Substitutions in a minibinder against a response regulator

A methionine projecting from one of the target's helices was the landmark of this site, its flexible, nonpolar side chain lying between a lysine and an acidic loop. The target was a response regulator, or possibly one domain of it, from the bacterial candidate phyla, and its partner was a helical minibinder of 71 residues.

Target sequence: MPKVAIIEDDKPIRDMYSMKLRAAGLEVAEANDGKDGLQLIREFKPDLVLLDLMMPVMSGQQMLRKLREQDWGRSTLVIVLTNLSQNEASMDLRLLRVEKYIVKAYSTPKQVSEMVIEILERYNKLLNPK

Starting binder sequence: GLSPRAREVRAEIERRIKGFNFKNEDDVEQLILIVPVQARKIKSKRDYKRVVSSAFGKYVQQFLDYLRRNQ

Backbone model:
């Protein structure tokens, strides 16, 4: 069962995405800020991370920079899912190895779940869940 | 409190979702798009987050609670 971490501070939205991802056959773990998100990624070892940028305590940009500094986080698949435009995010998506940047305003939770599955298939994560 | 612009945006969100059925997943998924589109008009990040979180806490949570009661 492929493992997805969702790092999002808004509980109803986090729960909505988690429900969709679990219904798609994915194992889901959650964090509500970038600090807890880093710890979650280290321990849960997700195949893919859905990362919001606008979070308290530690922003998604800060978390992602810290993640890529770690040997255990250098190649983790990351999809950014946020309401910030790429220009507003002020981050180098290629340097930070962001697989896809999704603006929430343009994709429903159902559509996001479908994109997650597509990316996991591309990287053969569905064939080797554990 | 919210700024006058943030209150106007909140009111506009309420108008756009008038008649939505918050037991209907498609309506809730449309709300999830509408709220941030409208909230972009708010310049203050604090007020943006308050408006977005309030709407999601009100309407998305209502749907999630409905699903829990009927599962």
């Amino acid at each position: 069962m492929p493992k997805v971490a969702i790092i999002e501070d808004d509980k109803p939205i986090r729960d909505m995405y988690s429900m969709k991802l679990r219904a798609a056959g994915l194992e889901v773990a959650e964090a509500n800020d970038g600090k807890d998100g880093l710890q979650l990624i280290r321990e849960f070892k997700p195949d893919l991370v859905l990362l919001d940028l606008m979070m308290p305590v530690m922003s998604g940009q800060q978390m992602l920079r810290k993640l890529r500094e770690q040997d255990w986080g250098r190649s983790t698949l990351v999809i950014v899912l946020t309401n910030l435009s790429q220009n507003e995010a002020s981050m180098d998506l290629r340097l930070l190895r962001v697989e896809k940047y999704i603006v929430k305003a343009y994709s429903t939770p159902k559509q996001v779940s479908e994109m997650v599955i597509e990316i996991l298939e591309r990287y053969n994560k569905l064939l080797n869940p554990k | 409190g919210l700024s006058p612009r943030a209150r106007e945006v909140r009111a506009e969100i309420e108008r756009r979702i008038k008649g939505f059925n918050f037991k209907n997943e498609d309506d809730v998924e449309q709300l999830i798009l509408i709220v941030p589109v409208q909230a972009r008009k708010i310049k203050s990040k604090r007020d943006y987050k308050r408006v977005v979180s309030s709407a999601f806490g009100k309407y998305v949570q209502q749907f999630l609670d409905y699903l829990r009661r009927n599962q």

All structures and outcomes here were computed, and none was checked by experiment.

In the starting model, the binder's second helix brought Glu25 and Glu29 to target Lys20 and laid Ile32, Leu33, Pro36 and Val37 across the neighboring surface. Its third helix covered the landmark, target Met16, and paired Lys49 with target Asp9. Each trial was made on the best design so far, called the template.

Trial 1. With Lys45→Arg and Ala55→Phe, predicted binding stayed put. Both positions lay in the binder's third helix, and neither had made a persistent contact with the target. The arginine reached target Met54, while the phenylalanine found no partner. The added contact brought no evident benefit, and the starting design remained the template.

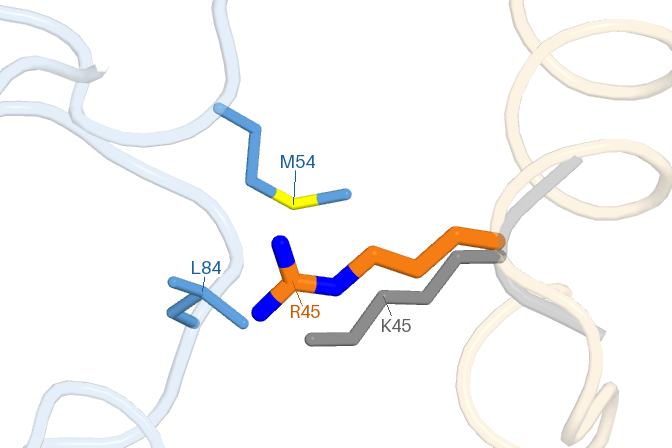
Lys45→Arg near target Met54 and Leu84, with the old side chain in gray, the new one in orange and target residues in blue. In every panel, a dashed line is a polar contact in that particular model; the text goes by what most predictions agree on, which may be fewer bonds.

Trial 2. Relative to the template, Glu25→Phe seemed to disfavor the modelled complex strongly. The glutamate had formed a salt bridge with target Lys20, and the variant could not be placed reliably on the target. A phenyl ring has no negative charge to offer a lysine, so the lost pairing was a likely cause, perhaps compounded by bulk. The substitution was dropped.

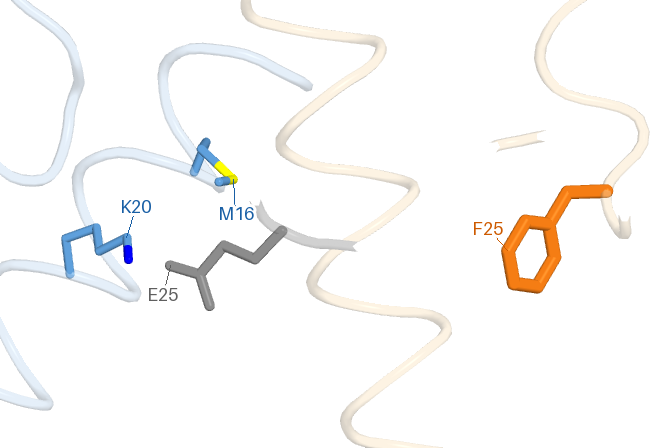
Glu25→Phe laid onto the earlier design's pose, beside target Met16 and Lys20.

Trial 3. Applied together, Ile32→Phe and Lys45→Arg were predicted to be highly beneficial for binding. Binder Ile32 had rested against target Ile13 and Pro109; the phenylalanine kept those partners and extended to Met16 and Tyr17. The arginine again met target Met54. Among other adjustments, binder Val28 reached target Met16, and binder Ser53 lost its hydrogen bond to target Asp10. Fuller coverage of a hydrophobic patch was a plausible explanation, although neither substitution was made alone. Both entered the new template.

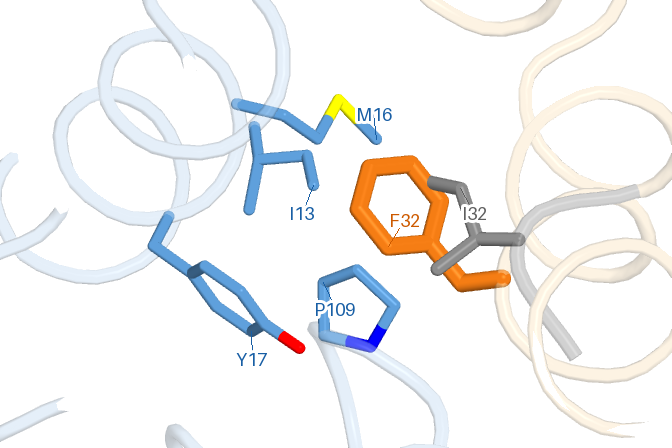
Ile32→Phe among target Ile13, Met16, Tyr17 and Pro109.

Trial 4. For Arg16→Lys, the computed verdict was an impaired binder. This position, in the binder's first helix, had no lasting contact with the target before or after. Elsewhere, binder Lys49 lost its packing against target Met54, and binder Ser53 regained its bond to target Asp10. These distant changes did not readily explain the result. Arginine was retained.

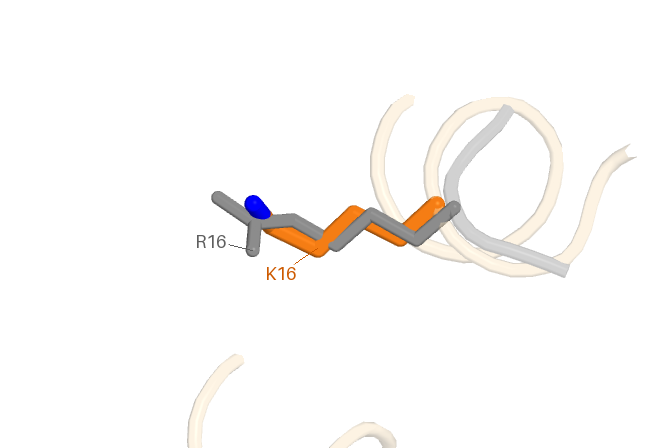
Arg16→Lys in the binder, with no target residue close enough to be drawn.

Trial 5. Computationally, the binder carrying Gln61→Asn and Phe63→Ile bound less well than the template. In the third helix, Gln61 had only grazed target Pro12, whereas Phe63 had lain against target Met16 and Met19. Neither replacement held a contact, though binder Leu67 now touched target Met16. Aromatic rings pack well against methionine, so losing the ring may have mattered, but the substitutions could not be judged separately. Neither was kept.

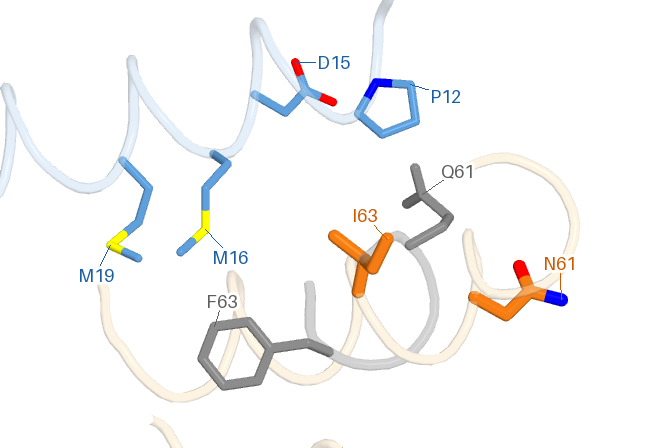
Gln61→Asn and Phe63→Ile near target Pro12, Asp15, Met16 and Met19.

Trial 6. When Val37→Arg was introduced, predicted binding stayed about the same. The valine, in the second helix, had touched target Ala105. Arginine preserved that packing and added a hydrogen bond to the alanine's backbone. The cost of ordering and partly desolvating a long, charged side chain may have offset the bond. The template was unchanged.

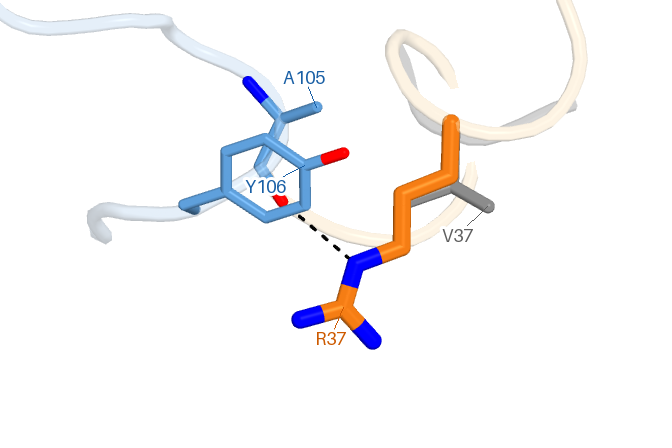
Val37→Arg beside target Ala105 and Tyr106.

Trial 7. With Pro36→Trp, predicted binding fell steeply. The proline, in the second helix, had sat against target Lys104 and Ala105, with a backbone hydrogen bond to target Asn83. The variant gave no dependable model of the complex, so its contacts could not be read. The indole was perhaps too large for the space between these target loops, and it was not carried forward.

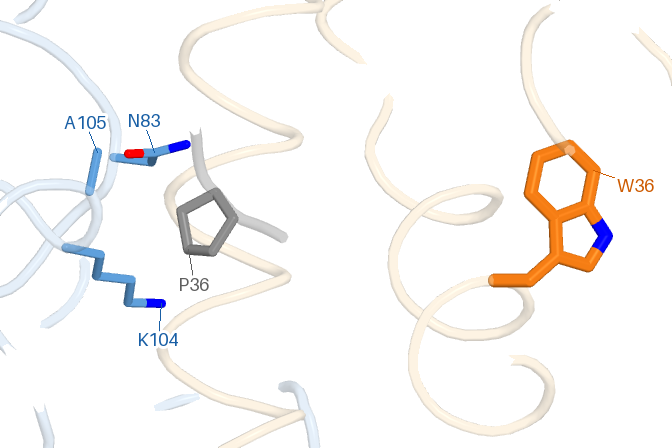
Pro36→Trp laid onto the earlier design's pose, with target Asn83, Lys104 and Ala105.

Trial 8. Compared with the template, Glu25→Gln with Leu67→Ala appeared to make the modelled complex much less favorable. Glutamine kept the shape of glutamate without its charge, and the salt bridge to target Lys20 gave way to a faint touch on Met19 and Lys20. In the third helix, alanine lost the leucine's packing against target Met19. Either loss could have contributed, though the first echoed trial 2. Both substitutions were discarded.

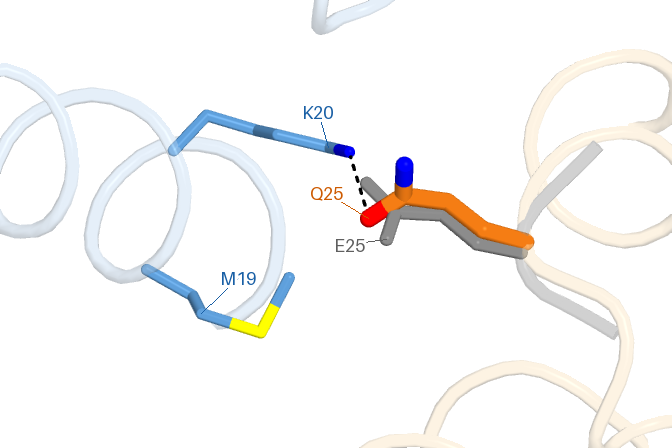
Glu25→Gln beside target Met19 and Lys20.

Trial 9. In this binder, Phe32→Ser and Leu33→Val were predicted to be severely detrimental to binding. The phenylalanine had covered target Ile13, Met16, Tyr17 and Pro109, and the leucine had followed the target loop from Tyr106 to Thr108. No trustworthy arrangement emerged for the variant. Shrinking these neighbors, and making one polar, probably removed much of the second helix's nonpolar contact surface. The template stood.

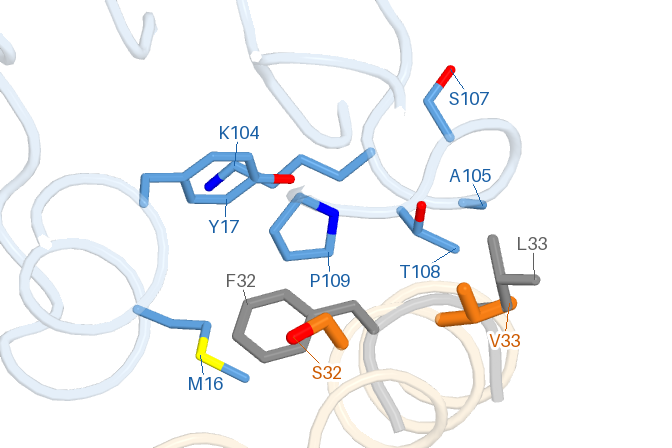
Phe32→Ser and Leu33→Val with target residues including Met16, Tyr17, Ser107, Thr108 and Pro109.

Trial 10. The prediction for Glu29→Thr was a greatly impaired binder. The glutamate had formed a salt bridge with target Lys20 and hydrogen bonds with target Thr108 and the backbone of Lys110. Threonine merely rested against target Ala105 and Thr108. The whole binder shifted: its Glu25 took over the bond to target Lys110, and its Phe32 left target Tyr17 and Pro109. This suggested that the reach and charge of Glu29 held the second helix in register, and the glutamate stayed.

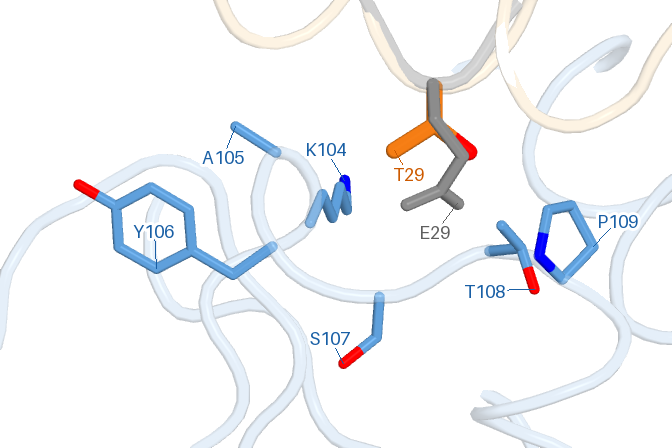
Glu29→Thr with the old binder laid onto the new pose, alongside target Lys104 through Pro109.

Trial 11. In the calculation, the binder with Val60→Phe and Leu67→Asn bound far less favorably than the template. The valine had touched target Pro12, and the ring reached Asp15 and Met16 as well. Asparagine only brushed target Met19, where leucine had packed, and binder Phe32 lost contact with target Tyr17. Crowding by the ring or a polar amide facing methionine could each have been costly. The pair was set aside.

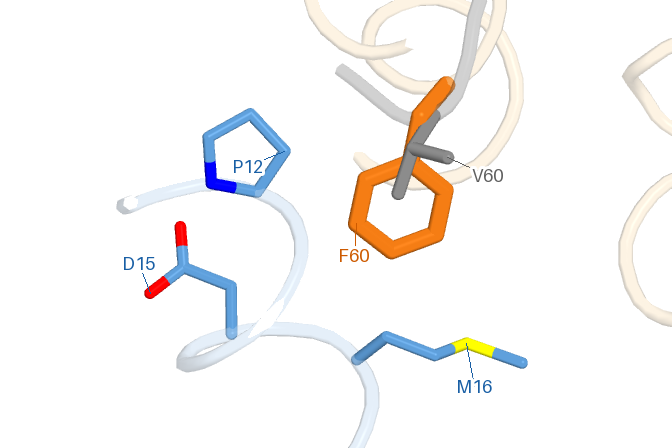
Val60→Phe near target Pro12, Asp15 and Met16.

Trial 12. Once Pro36→Phe was introduced, predicted binding improved. Phenylalanine preserved the backbone hydrogen bond to target Asn83 and the contacts with Lys104 and Ala105, and added packing against target Ile13 and Asn83. A single ring apparently fitted where the larger tryptophan had not. Removing a proline may also have helped the helix, though that had not been enough in trial 7. This variant became the template.

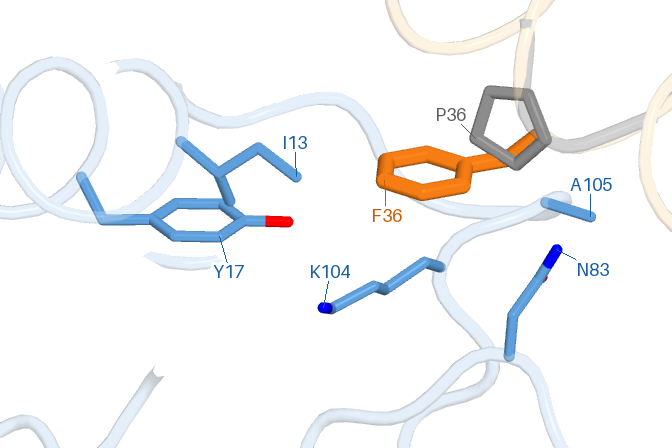
Pro36→Phe among target Ile13, Tyr17, Asn83, Lys104 and Ala105.

Trial 13. With Glu29→Tyr and Leu33→Ile, computed binding dropped sharply. The glutamate had tied target Lys20 to the stretch from Thr108 to Lys110, and the leucine had lain on target Ser107 and Thr108. The variant's position on the target was left uncertain. Loss of the carboxylate would agree with trial 10, but the β-branched isoleucine might also have disturbed the packing. Neither was adopted.

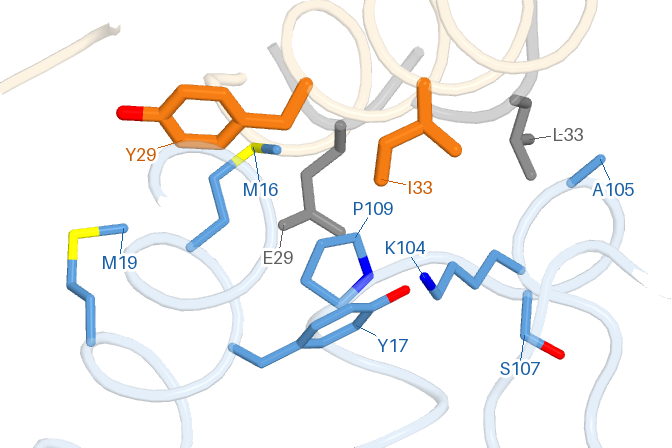
Glu29→Tyr and Leu33→Ile with target residues including Met16, Tyr17, Ala105, Ser107 and Pro109.

Trial 14. Against the template, Phe36→Trp with Arg40→Met seemed to hinder modelled complex formation greatly. The phenylalanine had lain among target Ile13, Asn83, Lys104 and Ala105, while the arginine, a turn further along, had hydrogen-bonded to the backbone of Asn83. No convincing complex was obtained. Tryptophan had already fared badly alone, and methionine's side chain could not donate the arginine's bond, but its share of the damage was unknown. The template was retained.

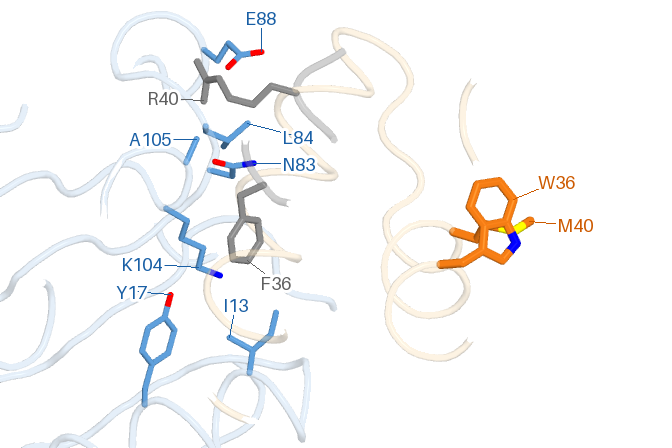
Phe36→Trp and Arg40→Met laid onto the earlier design's pose, with target residues including Ile13, Asn83, Glu88 and Lys104.

Trial 15. Applied alone, Phe32→Leu was predicted to be very harmful to binding. The ring had spanned target Ile13, Met16, Tyr17 and Pro109, and with leucine the binder had no well-defined placement. Hydrophobic character was evidently insufficient. Since the original isoleucine had also fallen short of target Met16 and Tyr17, this patch seemed to favor a broad, flat ring. Phenylalanine stayed.

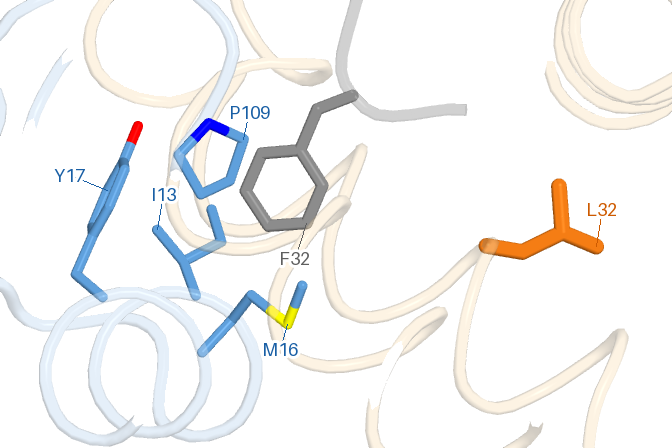
Phe32→Leu laid onto the earlier design's pose, among target Ile13, Met16, Tyr17 and Pro109.

Trial 16. For Arg40→Lys, the modelled verdict was an equivalent binder. Lysine reproduced both the arginine's packing against target Asn83 and its hydrogen bond to that residue's backbone. Either long, positively charged donor appeared to serve, with no special need for a guanidinium group. The template kept its arginine.

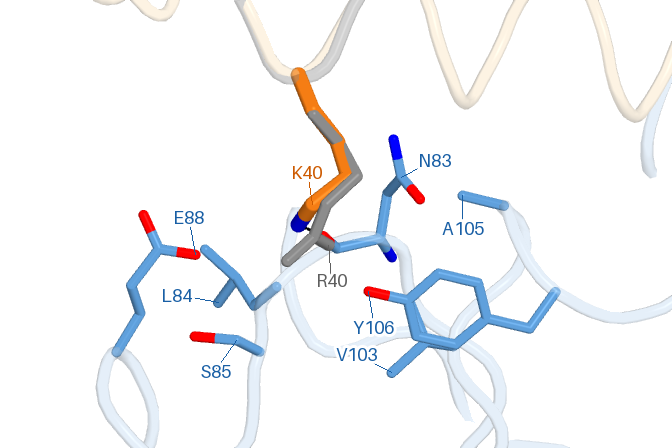
Arg40→Lys with target residues including Asn83, Leu84, Glu88 and Tyr106.

Trial 17. Computationally, the binder carrying Phe36→Leu compared very unfavorably with the template. The phenylalanine had linked target Ile13 to the loops bearing Asn83 and Lys104, whereas the leucine variant could not be positioned with any certainty. Size alone did not explain this, because the smaller proline had supported a defined complex and the larger tryptophan had not. The position seemed sensitive to exact shape, and leucine was rejected.

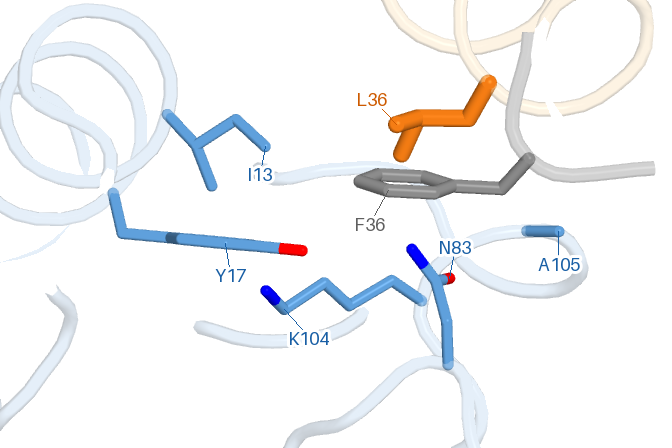
Phe36→Leu among target Ile13, Tyr17, Asn83, Lys104 and Ala105.

Trial 18. When Leu67→Phe was introduced, expected binding remained about level. The ring lay against target Met19, as the leucine had, while binder Tyr48 lost its packing against target Asn83. This spot near the end of the third helix apparently accepted either sizeable nonpolar side chain without rewarding the extra bulk. Leucine remained in the template.

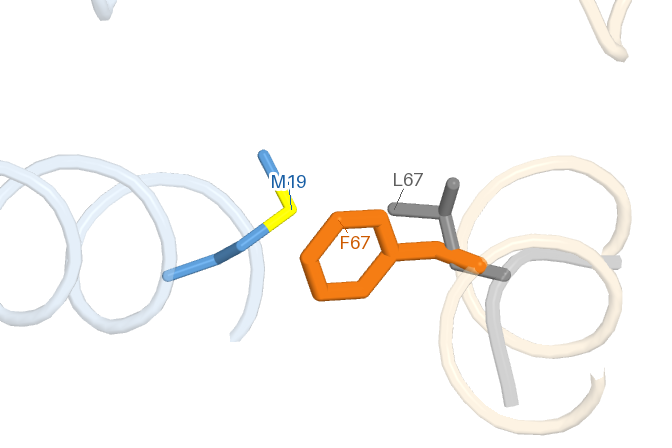
Leu67→Phe beside target Met19.

Trial 19. With Ser53→Tyr and Leu67→Lys, predicted binding went down a long way. In the template's third helix, the serine had hydrogen-bonded to target Asp10 and the leucine had covered target Met19. The variant yielded no reliable binding geometry. Tyrosine may have crowded the acidic loop, or lysine's charge may have suited the methionine poorly, and the trial could not distinguish these possibilities. Neither was kept.

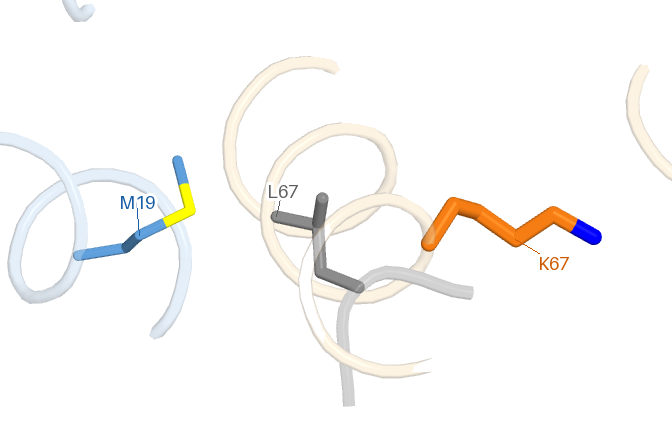
Leu67→Lys laid onto the earlier design's pose, beside target Met19.

The best design overall came from trial 12. It carried Ile32→Phe, Pro36→Phe and Lys45→Arg, and was predicted to bind far better than the starting design.

Final binder sequence: GLSPRAREVRAEIERRIKGFNFKNEDDVEQLFLIVFVQARKIKSRRDYKRVVSSAFGKYVQQFLDYLRRNQ

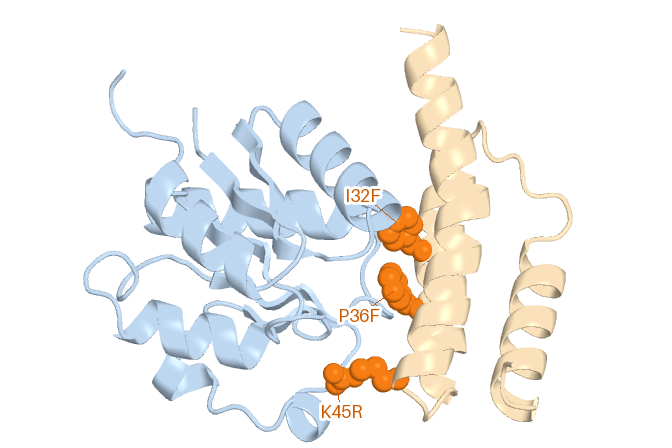
The whole final complex, with the target in pale blue, the binder in pale orange and the side chains that differ from the start as orange spheres.

For this target, the predictions favored a binder whose second helix presented phenylalanine at positions 32 and 36, the first over target Ile13, Met16, Tyr17 and Pro109, and the second among target Ile13, Asn83, Lys104 and Ala105. They also favored glutamates at binder positions 25 and 29 facing target Lys20, with Glu29 bonding to target Thr108 and the backbone of Lys110. Position 40 could offer either arginine or lysine to the backbone of target Asn83, and position 37 tolerated valine or arginine.

Along the third helix, the preferred models kept nonpolar side chains against target Met16 and Met19, with valine at 60, phenylalanine at 63 and leucine or phenylalanine at 67. They also kept binder Lys49 and Ser53 facing target Asp9 and Asp10. Support here was less direct, since most substitutions came in pairs and Lys49 was never varied. The predictions argued against removing either of the glutamate charges, replacing the central phenylalanines with leucine, or enlarging position 36 to tryptophan, and more tentatively against a small or polar residue at 67.